# Designing a minibinder for a phospholipase D-like protein

The target is a phospholipase D-like domain-containing protein from Bacillales.

Target sequence: MFEMGFKMATYFSPDDDTQSVFLNFIRGTNKHLRIAVYSLHLPSLIDELIELHKRGVDVALVIDHTQAHGKAEHPDVLQLISAGIPLVEGTSQKHRIMHHKFAVRDKTTVLSGSWNFSESASLENNYFDIVESSERAALFLSKWKEMWDWIRTNEPEYQEMAVARAPVNLRTTSS

Starting binder: RPMTKEEREEYLRELGKLIKRLRKVVEEDEKNPMSDEEFEREVQKFLRGFERLARRFNKILEEQ

Modelled complex:
Amino acid sequence: MFEMGFKMATYFSPDDDTQSVFLNFIRGTNKHLRIAVYSLHLPSLIDELIELHKRGVDVALVIDHTQAHGKAEHPDVLQLISAGIPLVEGTSQKHRIMHHKFAVRDKTTVLSGSWNFSESASLENNYFDIVESSERAALFLSKWKEMWDWIRTNEPEYQEMAVARAPVNLRTTSS
Amino acid sequence: RPMTKEEREEYLRELGKLIKRLRKVVEEDEKNPMSDEEFEREVQKFLRGFERLARRFNKILEEQ
């Protein structure tokens, strides 16, 4: 028997209701949420992220540059940026797509897999794991921060100009 | 200066109105595709509304 090892659950679309599981995972965030995703076009997720931000949850995203400018995704990206949610659009250090699909909740829990954050993901053959492990969360947050820093330093031209005109920090100072 | 709680709630309420309109445009386009030019005009309407809202609140924050 492990000494309180990690907890893990795996879900498969289309068999499982992966969209509901995913949205419940996001909705359950208390303090801190980091997202890295290739394709982002799920209006219900946009609603949840803005609600979390309104409550003072520390939300930030790294997304793929080319996908972010697609007709389907761009309006969602603009909504997040206009709400003041920190977000960068980028590529890799080898100038290829940013193809991760993960979310780290409260520095303790990682959702990751093949499931893009999109309506179509639940209709496709996808999976994701939800792993409760502070060690795994730290690993993924480190990669997230590496991408965030690299993109901001090396790809500033990819970032939406609307961000420069919004109040950047809508969180209250209480904590 | 940071926003007060009341300022933040007003900002987000007004932004919510802009977002609702943009989402209706996206939903309508998915059902009955508009031209790329028409779609871009709707996105620009959102951006102009957002810029007016942001300027109002940035001015308030800068006065401190």
């Amino acid at each position: 028997m492990f000494e309180m090892g990690f907890k893990m659950a795996t879900y498969f679309s289309p068999d499982d209701d992966t969209q509901s599981v995913f949205l419940n995972f996001i909705r359950g965030t208390n303090k801190h949420l980091r997202i890295a995703v290739y394709s982002l076009h799920l209006p219900s997720l946009i609603d949840e992220l803005i609600e979390l931000h309104k409550r003072g949850v520390d939300v930030a995203l790294v997304i793929d540059h080319t996908q972010a400018h697609g007709k389907a995704e761009h309006p969602d990206v603009l909504q997040l940026i206009s709400a003041g949610i920190p977000l960068v659009e980028g590529t890799s250090q080898k100038h290829r797509i940013m193809h991760h699909k993960f979310a780290v909740r409260d520095k303790t829990t990682v959702l990751s897999g093949s499931w893009n954050f999109s309506e179509s993901a639940s209709l496709e053959n996808n999976y994701f794991d939800i792993v409760e492990s502070s060690e795994r969360a730290a690993l993924f947050l480190s990669k997230w921060k590496e991408m965030w820093d690299w993109i901001r330093t090396n790809e500033p031209e990819y970032q939406e100009m609307a961000v420069a005109r919004a109040p950047v920090n809508l969180r209250t100072t209480s904590s | 200066r940071p926003m007060t709680k009341e300022e933040r709630e007003e900002y987000l309420r007004e932004l919510g109105k802009l977002i609702k309109r943009l989402r209706k445009v996206v939903e309508e386009d998915e059902k009955n595709p508009m031209s790329d030019e028409e779609f871009e005009r709707e996105v620009q309407k959102f951006l102009r509304g957002f810029e007016r809202l942001a300027r109002r609140f940035n001015k308030i924050l800068e006065e401190q």

All structures and binding effects here are computed predictions, not laboratory measurements.

## The binder's helices and connecting loop

Q: The template, meaning the best design so far, is initially the starting binder, which has no reliable pose on the target. Is binding diminished by changing its tyrosine 11 to valine, in helix 1?

A: Yes, predicted binding is diminished. The variant also lacks a reliable pose, so contacts cannot explain why.

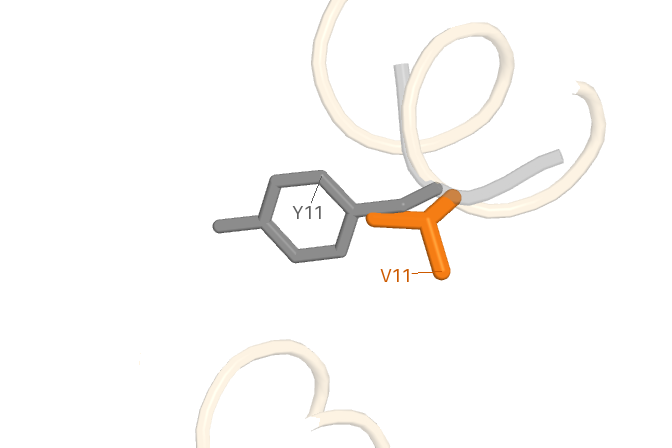
Tyrosine 11 to valine, overlaid with the old side chain gray and the new orange; target residues, blue in close-ups, are too distant to draw. Here and below, any dashes link polar atoms that lie close in one sampled model; the discussion ignores those that don't recur across predictions.

Q: If the template changes leucine 15 to glutamine, also in helix 1, which way does binding move?

A: Downward, most likely. The pose remains uncertain, though a polar amide may be a poor substitute for a hydrophobic side chain here.

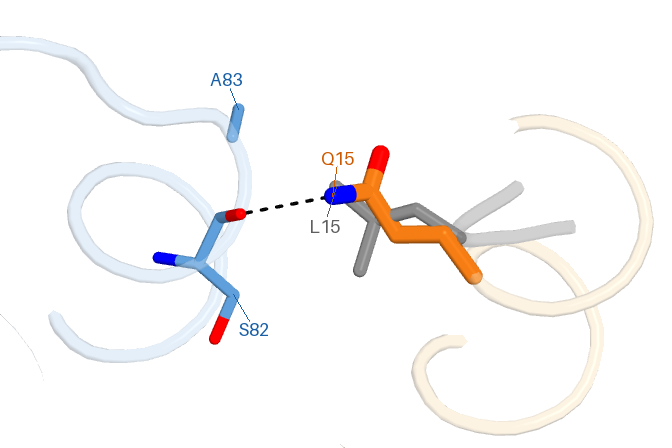
Leucine 15 to glutamine, with target Ser82 and Ala83.

Q: Is phenylalanine 46 to serine, in helix 2, a gain or a loss for binding?

A: A predicted loss. Serine gives up a large nonpolar ring, but neither design has contacts dependable enough to interpret.

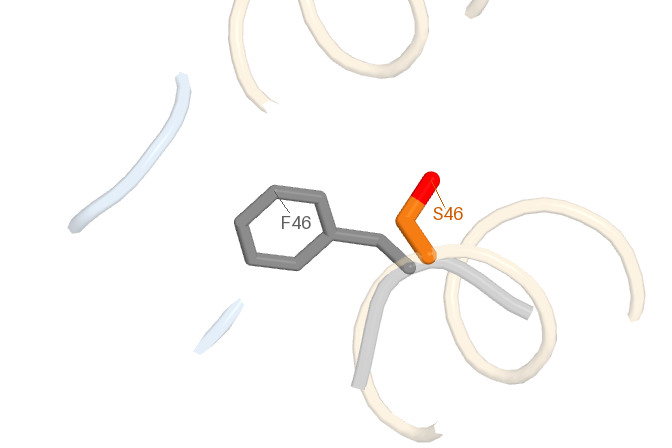
Phenylalanine 46 to serine, overlaid, with no target residue in drawing range.

Q: Does phenylalanine 46 to leucine diminish binding?

A: Yes, in the prediction. The pose is still unresolved, but the result suggests that being hydrophobic is not enough at this position.

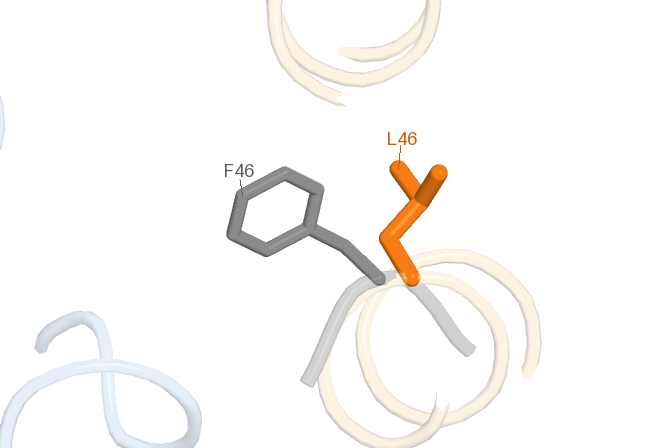
Phenylalanine 46 to leucine, overlaid, with no target residue in drawing range.

Q: Suppose the template changes asparagine 58 to glutamate, late in helix 2. Where does binding go?

A: It is expected to fall. The edit adds length and negative charge, but without a settled pose the cause is unclear.

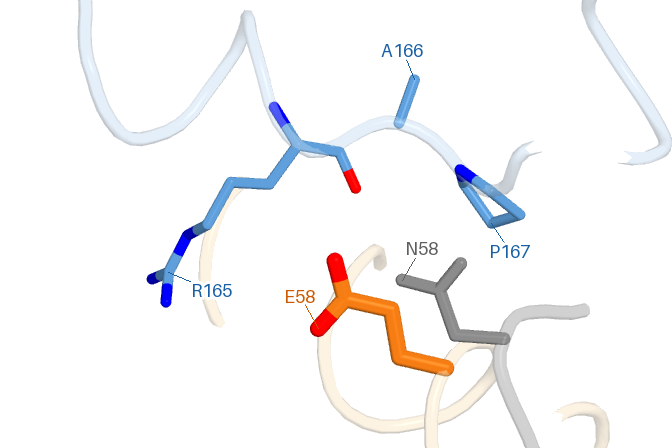
Asparagine 58 to glutamate, with target Arg165, Ala166 and Pro167.

Q: Would you call tyrosine 11 to glutamine a gain or a loss?

A: A computed loss, again with no trustworthy pose. Since valine and glutamine both fall short, the aromatic ring may matter.

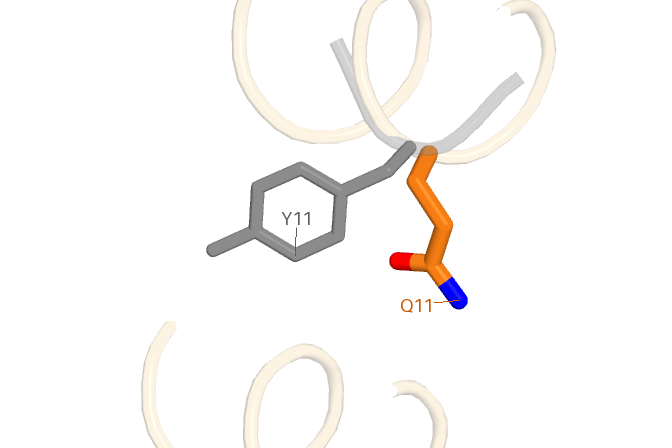
Tyrosine 11 to glutamine, overlaid, with no target residue in drawing range.

Q: Is binding diminished by methionine 34 to arginine, in the connecting loop?

A: No, predicted binding is about the same, and the placement stays uncertain. The starting binder remains the template.

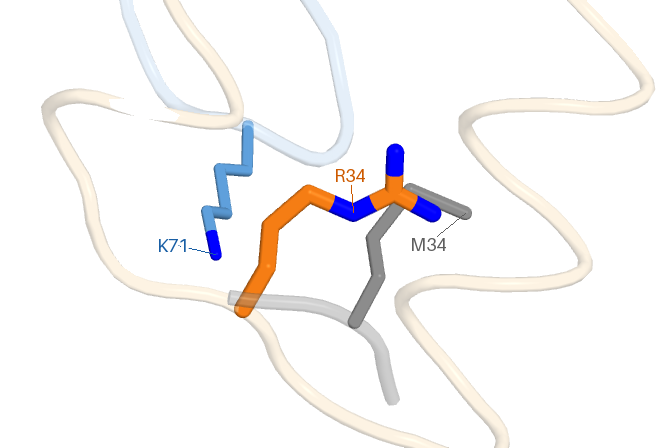
Methionine 34 to arginine, with target Lys71.

Q: Which way would binding move with leucine 47 to valine, in helix 2?

A: Upward, the prediction says, and this variant becomes the template. A credible pose appears, with binder Val47 just grazing target Leu78 and Val163. Such light contact suggests that the shorter side chain helps by letting its neighbors settle against the target.

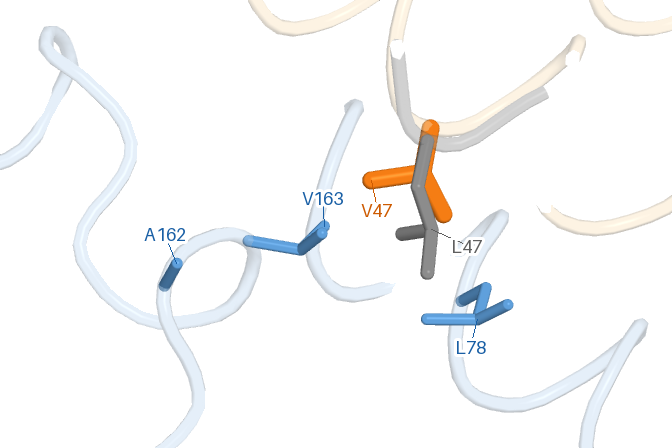
Leucine 47 to valine, with target Leu78, Ala162 and Val163.

## The binder's ends and the face of helix 2

Q: Binder Glu62 makes no lasting contact with the target. Is glutamate 62 to leucine a gain or a loss?

A: Seemingly neither; the prediction is a wash, and the edit is dropped. Leu62 finds no steady partner either, which may explain the indifference. Elsewhere, binder Phe50 trades target Val163 for Met161, and binder Leu61 meets target Pro167.

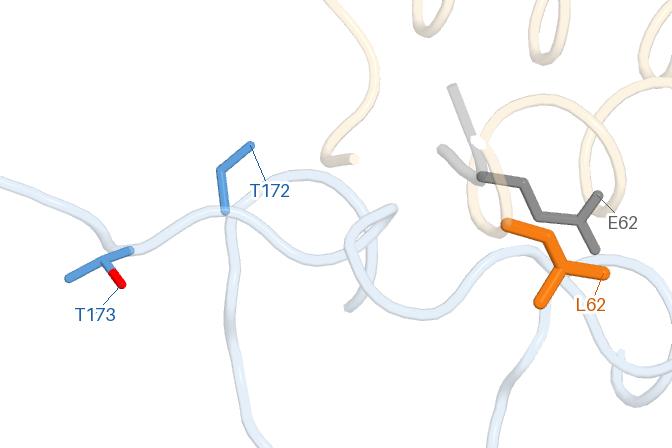
Glutamate 62 to leucine, with target Thr172 and Thr173.

Q: In the template, binder Phe46 rests against target Leu78 and Ser82. Does phenylalanine 46 to histidine diminish binding?

A: Yes, predicted binding falls sharply, and the pose becomes unreliable. Histidine's smaller, more polar ring probably suits the surface around target Leu78 poorly.

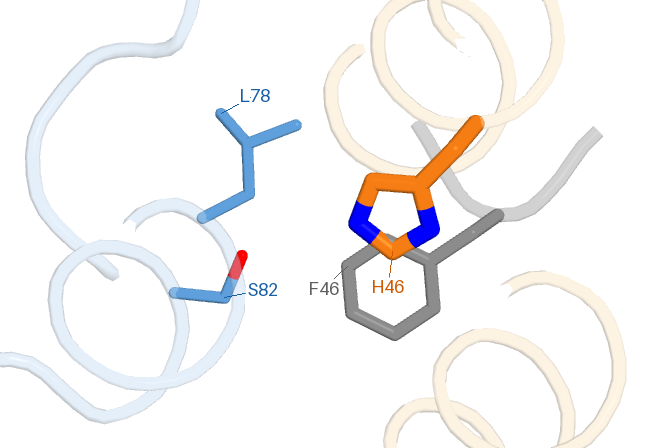
Phenylalanine 46 to histidine, with target Leu78 and Ser82.

Q: Binder Met3, in the opening loop, lies against target Val168. Where does binding go with methionine 3 to leucine?

A: Upward, most likely, and the edit joins Val47 in the template. Leu3 only brushes Val168, but the pose shifts. Binder Arg8 now meets Val168, and binder Val47 and Phe50 reach target Met161. Binder Tyr11 loses its hydrogen bond to the backbone of target Ser82, while binder Leu12 and Leu15 leave target Lys54 and Ala83, respectively. The benefit may come from this overall reseating.

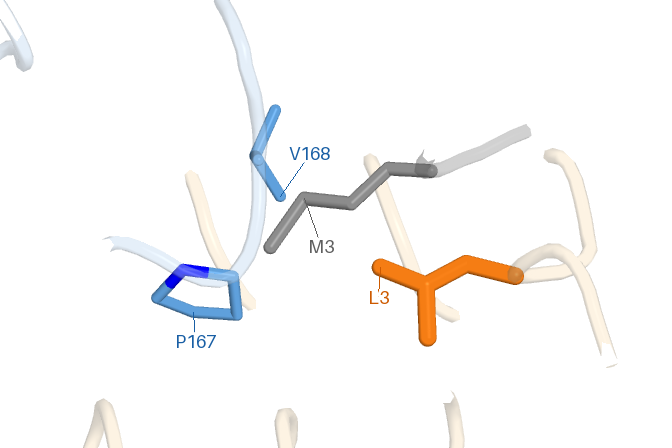
Methionine 3 to leucine, overlaid, with target Pro167 and Val168.

Q: Binder Phe39 sits against target Lys71 and Pro75. Is phenylalanine 39 to leucine a gain or a loss?

A: A large predicted loss, leaving no dependable pose. A flat ring can cover both a proline and a lysine's hydrocarbon stem, which leucine may be too small to do.

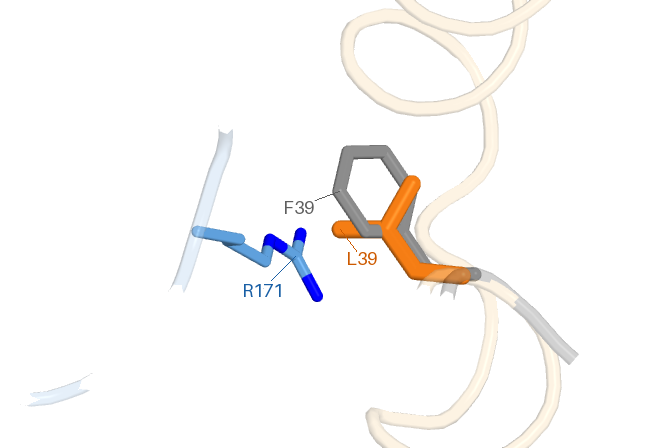
Phenylalanine 39 to leucine, overlaid, with target Arg171.

## The polar contacts

Q: Binder Arg23 forms a salt bridge with target Asp47, and both touches and hydrogen-bonds to target Gln79. Is binding diminished by arginine 23 to lysine?

A: No, modelled binding is about level, and the template keeps arginine. Lys23 holds the salt bridge but loses Gln79, suggesting that positive charge is the main requirement.

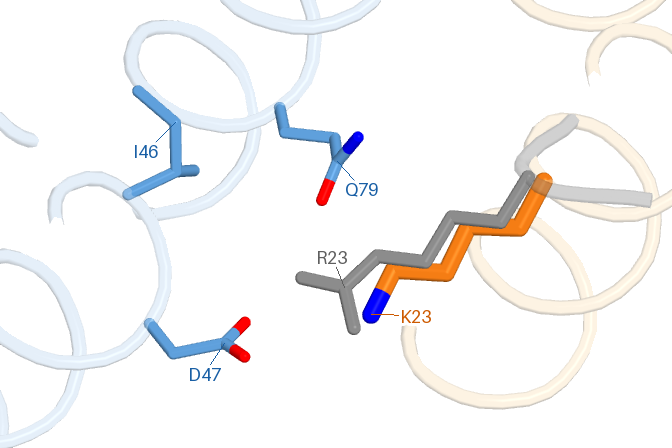
Arginine 23 to lysine, with target Ile46, Asp47 and Gln79.

Q: Binder Asn58 hydrogen-bonds to the backbone of target Arg165 and leans on target Pro167. Which way does asparagine 58 to aspartate move binding?

A: Downward, by prediction. Asp58 only skims those residues, and binder Leu61 also leaves Pro167. Binder Arg8 gives up target Val168, and its new contact with target Leu170 does not compensate, nor do those of binder Tyr11 with target Ser82 and Leu170. Asparagine can donate a hydrogen bond to a backbone carbonyl, whereas a carboxylate cannot, which may also bear on the earlier glutamate result.

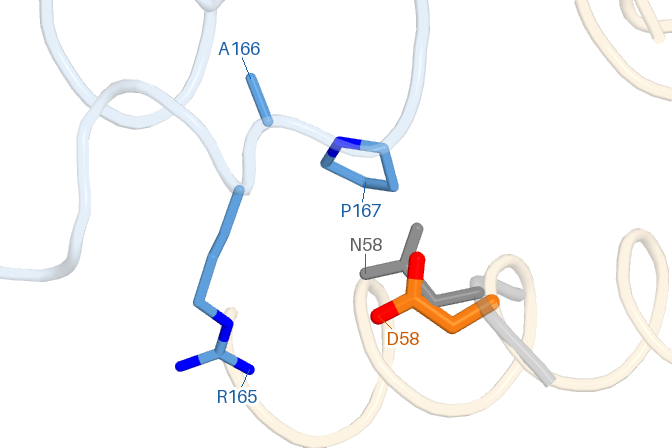
Asparagine 58 to aspartate, with target Arg165, Ala166 and Pro167.

Q: Binder Asp29 makes a salt bridge with target Lys71. Would you judge aspartate 29 to asparagine a gain or a loss?

A: A computed loss. Asn29 hardly reaches Lys71, and binder Val47 leaves target Met161, although binder Tyr11 gains target Ser82 and Leu170. Because the edit nearly preserves shape, the missing charge is the likely cause.

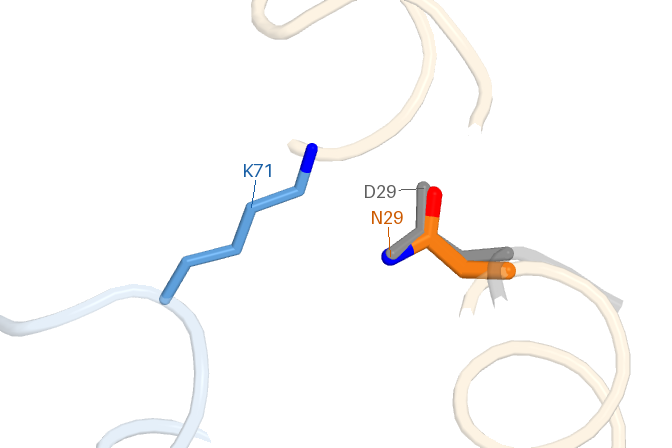
Aspartate 29 to asparagine, with target Lys71.

## The nonpolar contacts of both helices

Q: Binder Leu12 now rests on target Leu170. Does leucine 12 to phenylalanine diminish binding?

A: No, predicted binding is greatly enhanced, and the edit joins Leu3 and Val47 in the template. The pose shifts, placing Phe12 against target Lys54 and Ala83. Binder Arg8 also meets Lys54 and hydrogen-bonds to its backbone, while binder Tyr11 regains its bond to the backbone of target Ser82. Both leave target Val168, and binder Arg23 loses its packing against target Gln79. The larger ring plausibly spans the lysine stem and the alanine, anchoring helix 1 across two target helices.

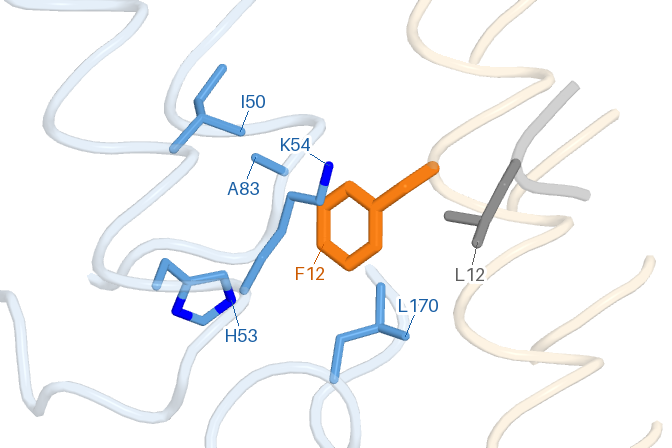
Leucine 12 to phenylalanine, with target Ile50, His53, Lys54, Ala83 and Leu170.

Q: Binder Phe50 nestles against target Ser82, Arg165 and Ala166. If the template changes phenylalanine 50 to arginine, where does binding go?

A: Steeply downward, in the prediction. Arg50 keeps Ser82, touches target Ala164 and hydrogen-bonds to its backbone, while binder Phe12 adds target Ile50. These contacts apparently cannot replace the ring's fit against Arg165 and Ala166, and a positive charge near Arg165 may be costly too.

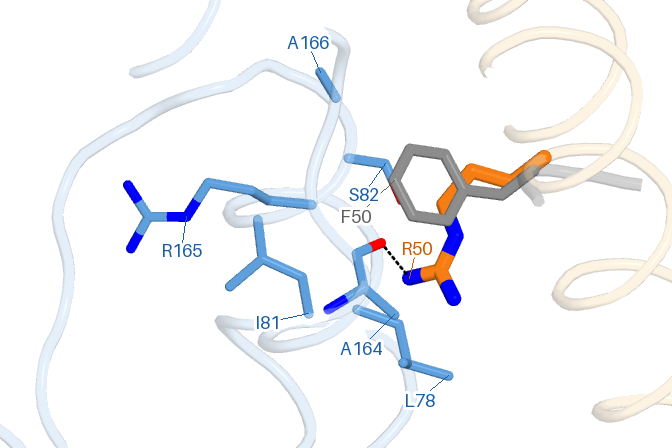
Phenylalanine 50 to arginine, with target residues including Ser82, Ala164, Arg165 and Ala166.

Q: Binder Phe46 still covers target Leu78 and Ser82. Is phenylalanine 46 to valine a gain or a loss?

A: A predicted loss, so the template stands. Val46 has no consistent target contact, and binder Phe39 slips off target Pro75, although binder Phe12 gains target His53 and binder Glu51 gains target Ala164. As serine, leucine and histidine also fare worse, this site probably needs a large nonpolar ring.

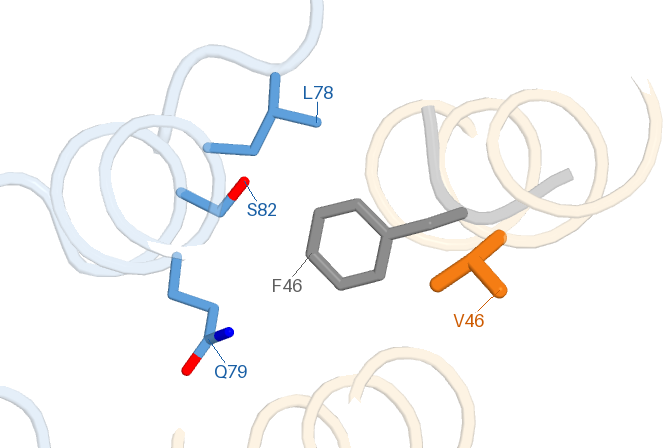
Phenylalanine 46 to valine, with target Leu78, Gln79 and Ser82.

## The whole interface

The best design of the series combines methionine 3 to leucine, leucine 12 to phenylalanine and leucine 47 to valine. It has a confident modelled interface and is predicted to bind far better than the starting binder.

Final binder: RPLTKEEREEYFRELGKLIKRLRKVVEEDEKNPMSDEEFEREVQKFVRGFERLARRFNKILEEQ

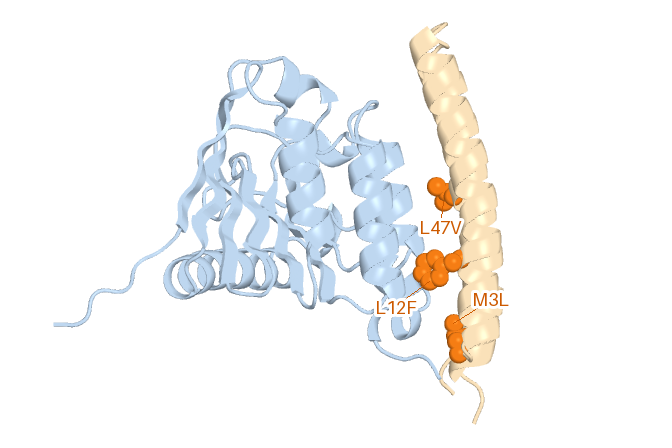
The final complex, with the target pale blue, the binder pale orange and the edited side chains as orange spheres.

The predictions favor aromatic rings across the binder's face: Phe12 on target Lys54 and Ala83, Phe39 on target Lys71 and Pro75, Phe46 on target Leu78 and Ser82, and Phe50 between target Ser82 and the loop at Arg165 and Ala166. Binder Tyr11 adds a hydrogen bond to the Ser82 backbone and rests on target Pro167. Around these rings, the preferred binder residues are leucine at 3 and 15 and the compact valine at 47. Binder Ile19, Leu22, Val26, Phe57 and Leu61 also supply nonpolar contact, though no trial tests them.

Among the binder's polar positions, the predictions favor a negative charge at 29 for target Lys71 and a neutral amide at 58 for the backbone of target Arg165. Either arginine or lysine at 23 serves target Asp47. They argue against smaller or more polar replacements for the tested rings, glutamine at 15, removing the charge at 29, and an acidic side chain at 58.